A phenylalanine one residue from the C-terminus marked the site addressed on RelE, a toxin of a gammaproteobacterial addiction module. The site joined the hydrophobic side chains and a glutamate of the final helix to a strand and loops near the N-terminus. The binder was a 113-residue nanobody, numbered sequentially rather than by an antibody scheme. All structures were predictions, and every effect on binding was computed from their interfaces rather than measured.

Target sequence: MQALVPIGTFEAKARKLLGADGFDNMLDHLARAPKSGRIIKGTGGLRKVRIARPGQGKSGGTRVIYYYHNEDKPILLLLIYAKADRENLTDAQRAQLKKHVDAIIDEFG

Starting nanobody sequence: EVQLVESGGGVVQPGGSLRLSCVASRIDIKRSAMAWYRQTPGNQRDWLATIIGERITFYADSVKGRFTVSRDNAKNTVYLQMNSLRPEDTALYYCRDEMRNYWGQGTLVTVSS

Predicted structure:
Amino acid sequence: MQALVPIGTFEAKARKLLGADGFDNMLDHLARAPKSGRIIKGTGGLRKVRIARPGQGKSGGTRVIYYYHNEDKPILLLLIYAKADRENLTDAQRAQLKKHVDAIIDEFG
Amino acid sequence: EVQLVESGGGVVQPGGSLRLSCVASRIDIKRSAMAWYRQTPGNQRDWLATIIGERITFYADSVKGRFTVSRDNAKNTVYLQMNSLRPEDTALYYCRDEMRNYWGQGTLVTVSS
Repeated sequence: MQALVPIGTFEAKARKLLGADGFDNMLDHLARAPKSGRIIKGTGGLRKVRIARPGQGKSGGTRVIYYYHNEDKPILLLLIYAKADRENLTDAQRAQLKKHVDAIIDEFG
Repeated sequence: EVQLVESGGGVVQPGGSLRLSCVASRIDIKRSAMAWYRQTPGNQRDWLATIIGERITFYADSVKGRFTVSRDNAKNTVYLQMNSLRPEDTALYYCRDEMRNYWGQGTLVTVSS
């Protein structure tokens, strides 16, 4: 079974935004459908998926940035943010994330 | 059974240093993401540092520059070197295998005059 690995402060931010149950549901969703997020153009495969916040009305969406390489590597959970706080990553942010992801995937062999 | 066992906690004065160890049994942590967390009473566990493979490390801002995570794969062990300790660092310290979601039972660090 493929592991999901939170990077840096991802888990703390995700638990704050989604709550404990929402965090678990997000992990289950990504484990079952790792290709469900859209590939972000120009990133070499970073994906973005929308995750609703439990108990929130129509204002409560989040975005999760993650990386899925293949079934033999862990899914890397990179960034989560509320929709209201950010529209899109900049080109510089995307390049930096991809660079970290490539190094991390190489460490998993 | 799989175990992560932390050790190296104790009582230390402000400004002091401690080195924590986390020894894994029944699993090989060589290619895993290993992390350190700490917890004070009534609070959630706070992430401190992660090591992935041999050399990729990440730190929480609160400990960056003071704490260093490292590993010795031959000993199946992860370390947390803690320098310039402050009373606010008093907590129960846990290691975790992030890929397999195993936790240790914790080692207590007390920083007091």

At the start, CDR2 residues I52, I56 and F58 lay against the target's C-terminal helix, while M99 in CDR3 bridged target V5 and F108. Framework W47 covered target G8 and T9, and the nanobody's R96 paired with target E11. Each step made one change to the working design, the highest-ranked nanobody so far.

The first step, I52R in CDR2, gave a far poorer predicted binder. The isoleucine had rested on target I104 and F108, whereas the arginine variant could not be placed reliably. A charged group was probably ill suited to this hydrophobic patch.

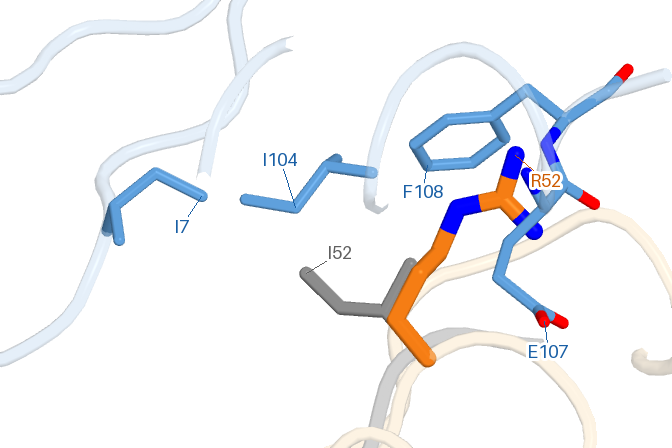
I52R, overlaid on the earlier pose near target I104, E107 and F108, with the old side chain gray, the new one orange and target residues blue. In every panel, a dashed line is a polar contact in that particular model; some don't hold up in repeat predictions, and the text doesn't count them.

M99R in CDR3 ranked lower. Methionine had contacted target A3, V5, P74 and F108, and the binding mode became uncertain without it. Arginine is also long and flexible, but these nonpolar side chains presumably offered nothing to offset its charge.

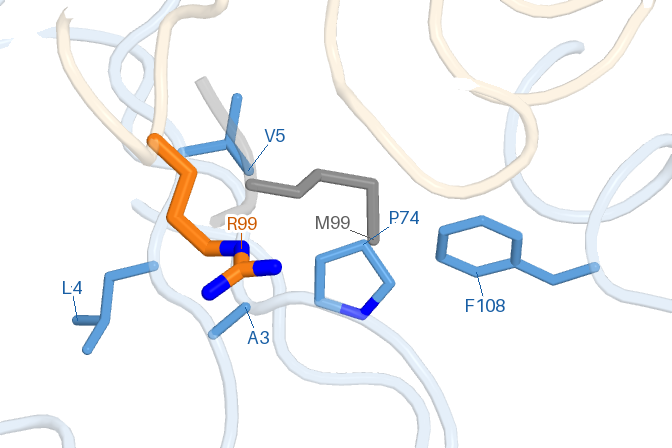
M99R beside target A3, V5, P74 and F108.

N101H, also in CDR3, made a better predicted binder and was carried forward. The asparagine had no consistent partner, whereas histidine hydrogen-bonded to the backbone of target L4, perhaps through its greater reach. Elsewhere, nanobody R55 gained a salt bridge to target E107 and nanobody E98 met target P6, while F58 left target I7. The benefit may therefore have been spread across the interface.

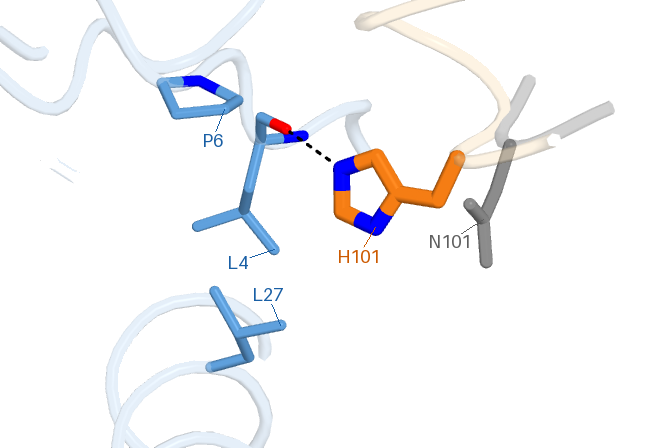
N101H with target L4, P6 and L27.

With F58Y in CDR2, the nanobody ranked higher, and this became the working design. Phenylalanine had lain against target H100 and I104; tyrosine lay against I7 and H100, and nanobody M99 lost touch with target P74. A ring with a polar tip plausibly suited this border between a hydrophobic residue and a histidine.

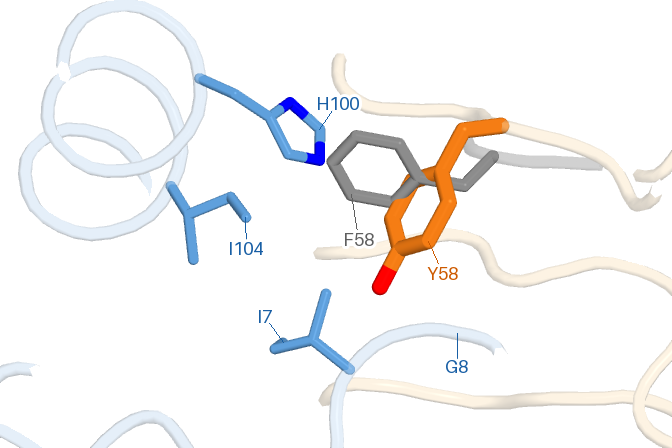
F58Y among target I7, G8, H100 and I104.

G53K in CDR2 ranked far lower. Glycine had only grazed target E107, and although lysine might have paired with that carboxylate, no dependable complex emerged. The loop may have lacked room for a side chain or needed glycine's backbone freedom.

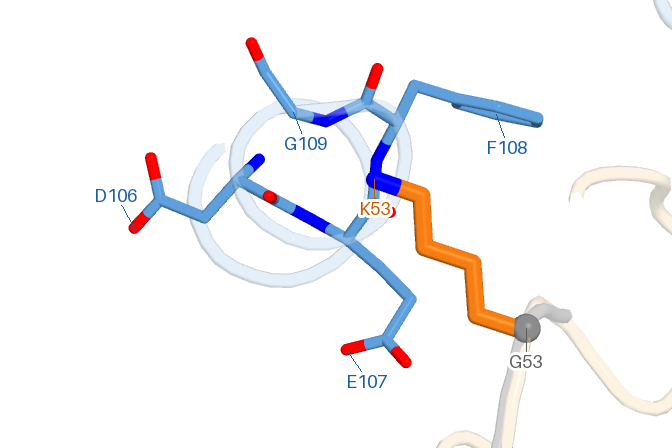
G53K, overlaid on the earlier pose beside target D106, E107, F108 and G109.

Two positions along, R55Y produced a much poorer predicted binder. Arginine had engaged target E107 through packing, a backbone hydrogen bond and a salt bridge. Tyrosine could not supply the charge, which may explain why the variant found no settled orientation.

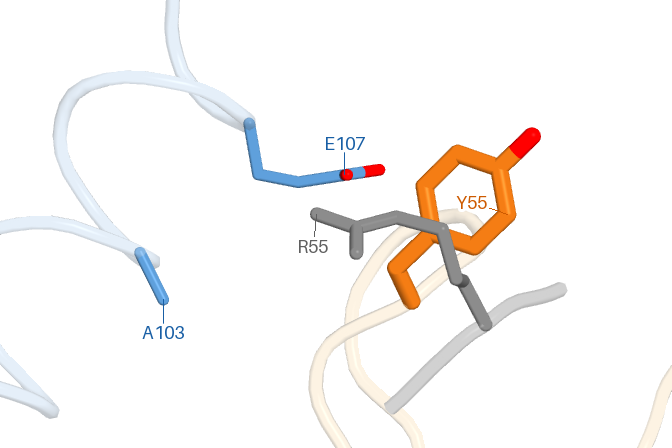
R55Y near target A103 and E107.

E98K in CDR3 ranked far below the working design. Glutamate had touched target P6 while sitting near the like charge of target E11. Lysine kept the P6 contact and formed a salt bridge to E11, a residue that nanobody Y37 now also hydrogen-bonded. However, the hydrogen bonds from nanobody R55 to target E107 and from nanobody H101 to target L4 disappeared, as did the contact of I52 with E107. The local charge pairing apparently did not make up for disturbances elsewhere.

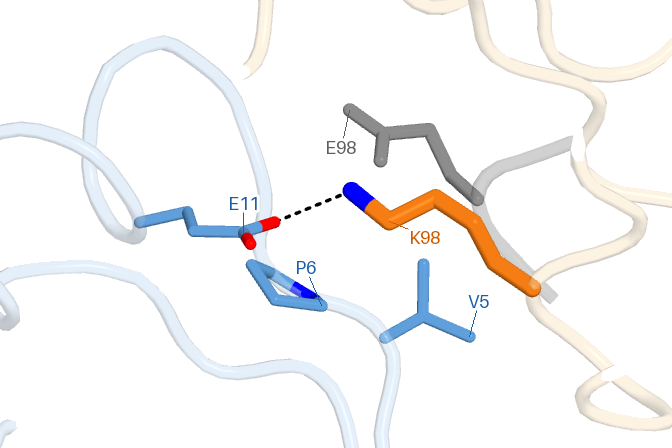
E98K with target V5, P6 and E11.

R96N, at the base of CDR3, left a far poorer predicted binder. Arginine had formed a salt bridge with target E11, and the shorter, neutral asparagine gave no trustworthy pose. Either the lost charge or a structural role of the arginine within the nanobody could have been responsible.

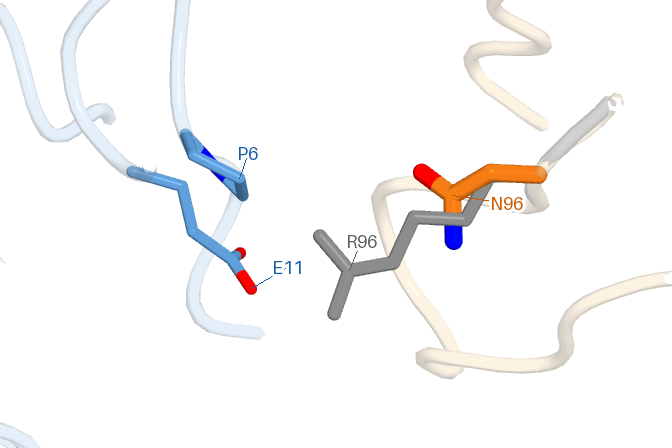
R96N, overlaid on the earlier pose near target P6 and E11.

G53D ranked much lower. It put a carboxylate where glycine had skimmed target E107, and the complex was no longer well defined. Repulsion was possible, but the similar result with lysine suggested a cause other than the sign of the charge.

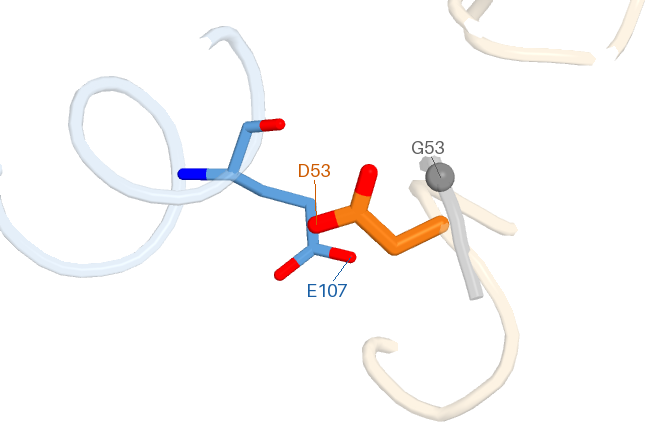
G53D, overlaid on the earlier pose next to target E107.

In CDR1, R31L yielded a far poorer predicted binder. Arginine had made only marginal contact with target F108, yet the leucine variant could not be positioned with confidence. So slight a contact did not explain the result.

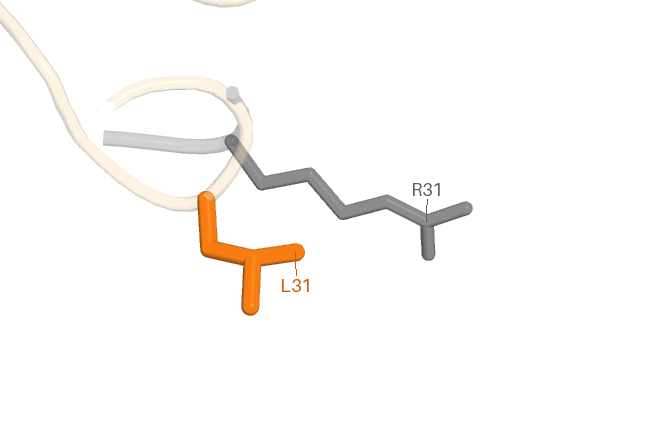
R31L, overlaid on the earlier pose, with no target residue close enough to be drawn.

G53I also ranked far lower, again with no reliable pose in place of glycine's light touch on target E107. Basic, acidic and hydrophobic replacements had now fared alike, pointing to a steric or conformational need for glycine.

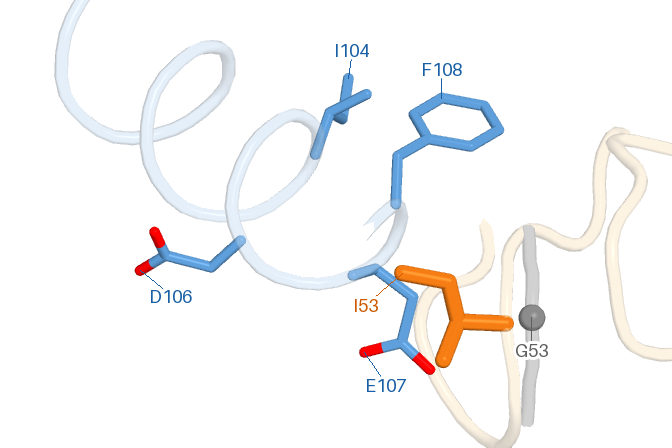
G53I, overlaid on the earlier pose beside target I104, D106, E107 and F108.

E98Y gave a better predicted binder and was adopted. Tyrosine extended the contact from target P6 to V5 and removed the negative charge near target E11. Nanobody A33 now reached target V5 and F108, and framework Y37 hydrogen-bonded to E11. Meanwhile R96 lost its salt bridge to E11, I52 left target E107 and M99 left target A3. The ring's broad face probably suited the nonpolar strand, and the R96 ion pair proved dispensable in this arrangement.

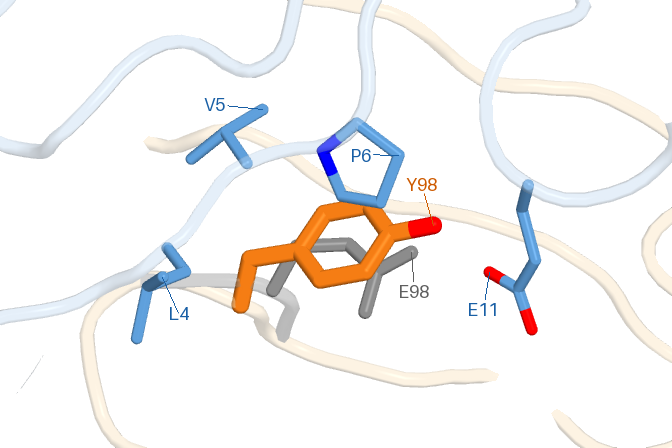
E98Y at target L4, V5, P6 and E11, with the old binder overlaid on the new pose.

R31G left the ranking essentially unchanged and was not kept. Arginine by now rested on target F108, whereas glycine merely brushed E107 and F108. That packing seemed to add little, so the earlier leucine result more likely reflected something leucine introduced than the loss of arginine.

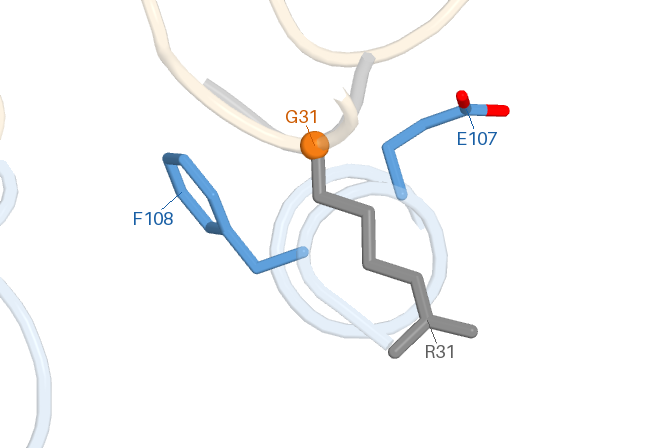
R31G near target E107 and F108.

Y98R made a poorer predicted binder. Arginine retained target P6, hydrogen-bonded to the L4 backbone and formed a salt bridge with E11, but gave up V5. Nanobody H101, which had shifted to target M1, lost its hold there; I56 left target A103, and R96 came near the like charge of target R15. As with lysine, pairing with E11 brought no net gain.

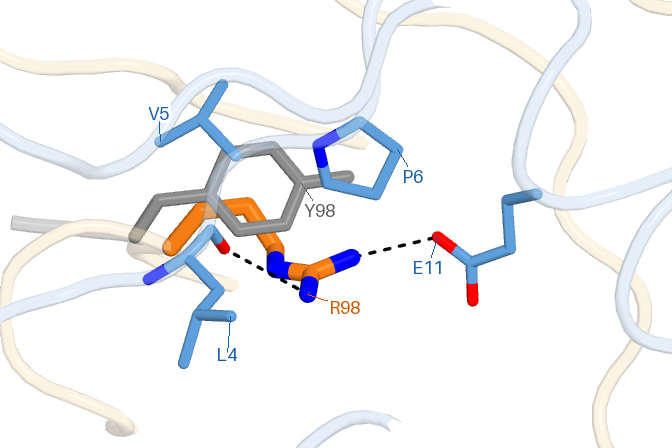
Y98R with target L4, V5, P6 and E11.

Y98A ranked far lower. Alanine gave up the packing on target V5 and P6 and scarcely reached A3 and L4. Nanobody M99 regained target A3, but H101 lost both M1 and A3. Merely removing the original glutamate's charge thus seemed insufficient, and the ring itself probably helped seat CDR3.

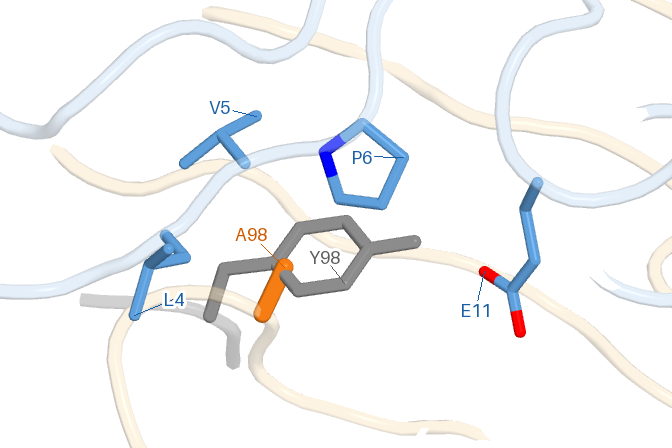
Y98A with target L4, V5, P6 and E11.

E54S in CDR2 was neither a better nor a poorer predicted binder, and the glutamate stayed. Both residues made a backbone hydrogen bond to target E107, consistent with the side chain mattering little.

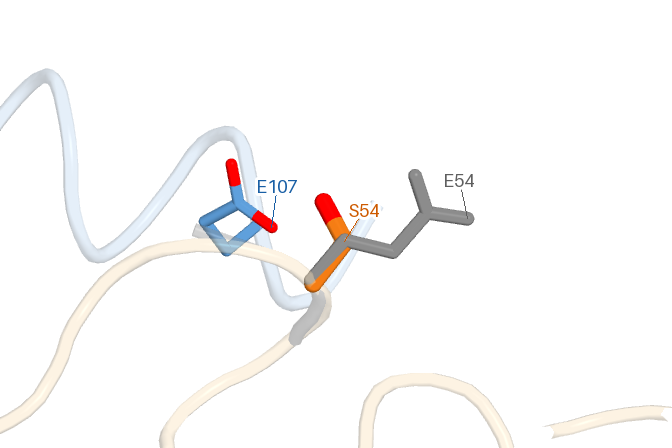
E54S next to target E107.

D28S in CDR1 ranked about level with the working design and was set aside. Neither aspartate nor serine had a stable contact with the target, so there was presumably little to gain or lose.

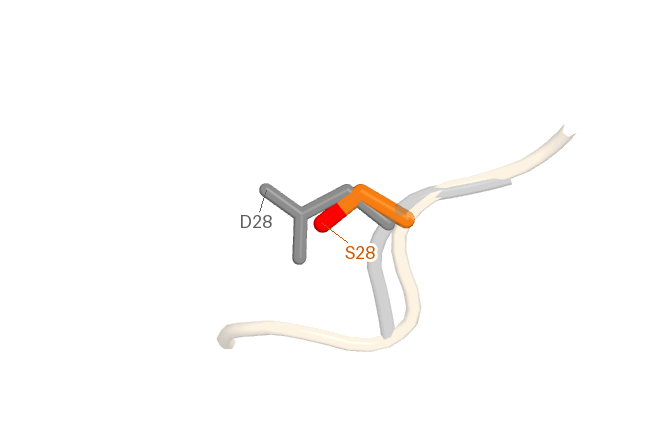
D28S, with no target residue close enough to be drawn.

Y58W ranked lower. By this stage tyrosine lay against target I7, G8 and H100 and hydrogen-bonded to H100. Tryptophan kept I7 and G8 but exchanged H100 for I104, and nanobody I56 lost target A103. Since phenylalanine had also ranked below tyrosine, the hydroxyl probably counted for more than added ring area.

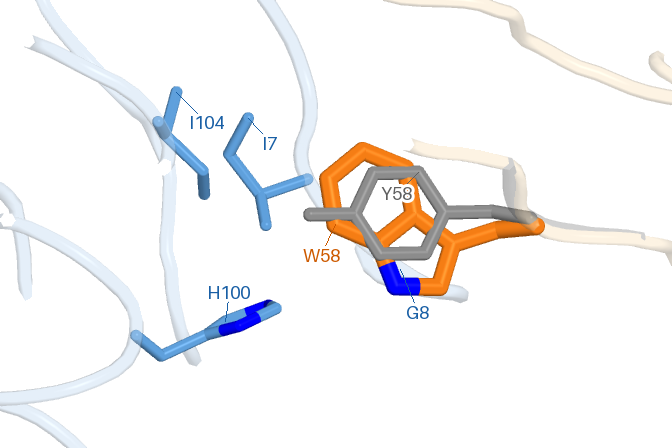
Y58W among target I7, G8, H100 and I104.

The best design overall carried N101H, F58Y and E98Y. It was a far better predicted binder than the starting nanobody, with a confidently modelled interface.

Final nanobody sequence: EVQLVESGGGVVQPGGSLRLSCVASRIDIKRSAMAWYRQTPGNQRDWLATIIGERITYYADSVKGRFTVSRDNAKNTVYLQMNSLRPEDTALYYCRDYMRHYWGQGTLVTVSS

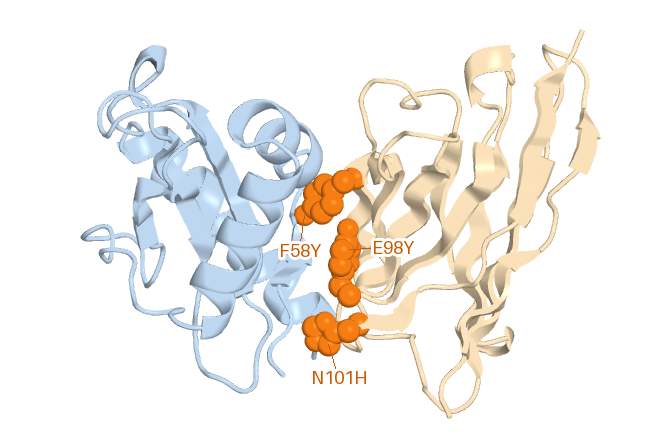
The whole final complex, with the target pale blue, the nanobody pale orange and the side chains changed from the start as orange spheres.

Taken together, the predictions favored nonpolar cover for the target's hydrophobic surface: I52 and I56 on the helix around I104, and A33, I52 and M99 around F108. They favored tyrosine at nanobody position 98, lying over target V5 and P6, and at position 58, spanning target I7 and H100. Polar partners completed the modelled interface, with nanobody R55 and a backbone hydrogen bond from position 54 at target E107, H101 at the target's N-terminal backbone, and framework Y37 and Q44 at target E11 and R15, respectively. Glycine at 53 and arginine at 96 were best retained, while nanobody positions 28 and 54 tolerated serine and position 31 tolerated glycine but not leucine. The predictions disfavored arginine on the hydrophobic patch, tyrosine in place of R55, tryptophan at 58, and a small or charged residue at 98, even one that paired with target E11.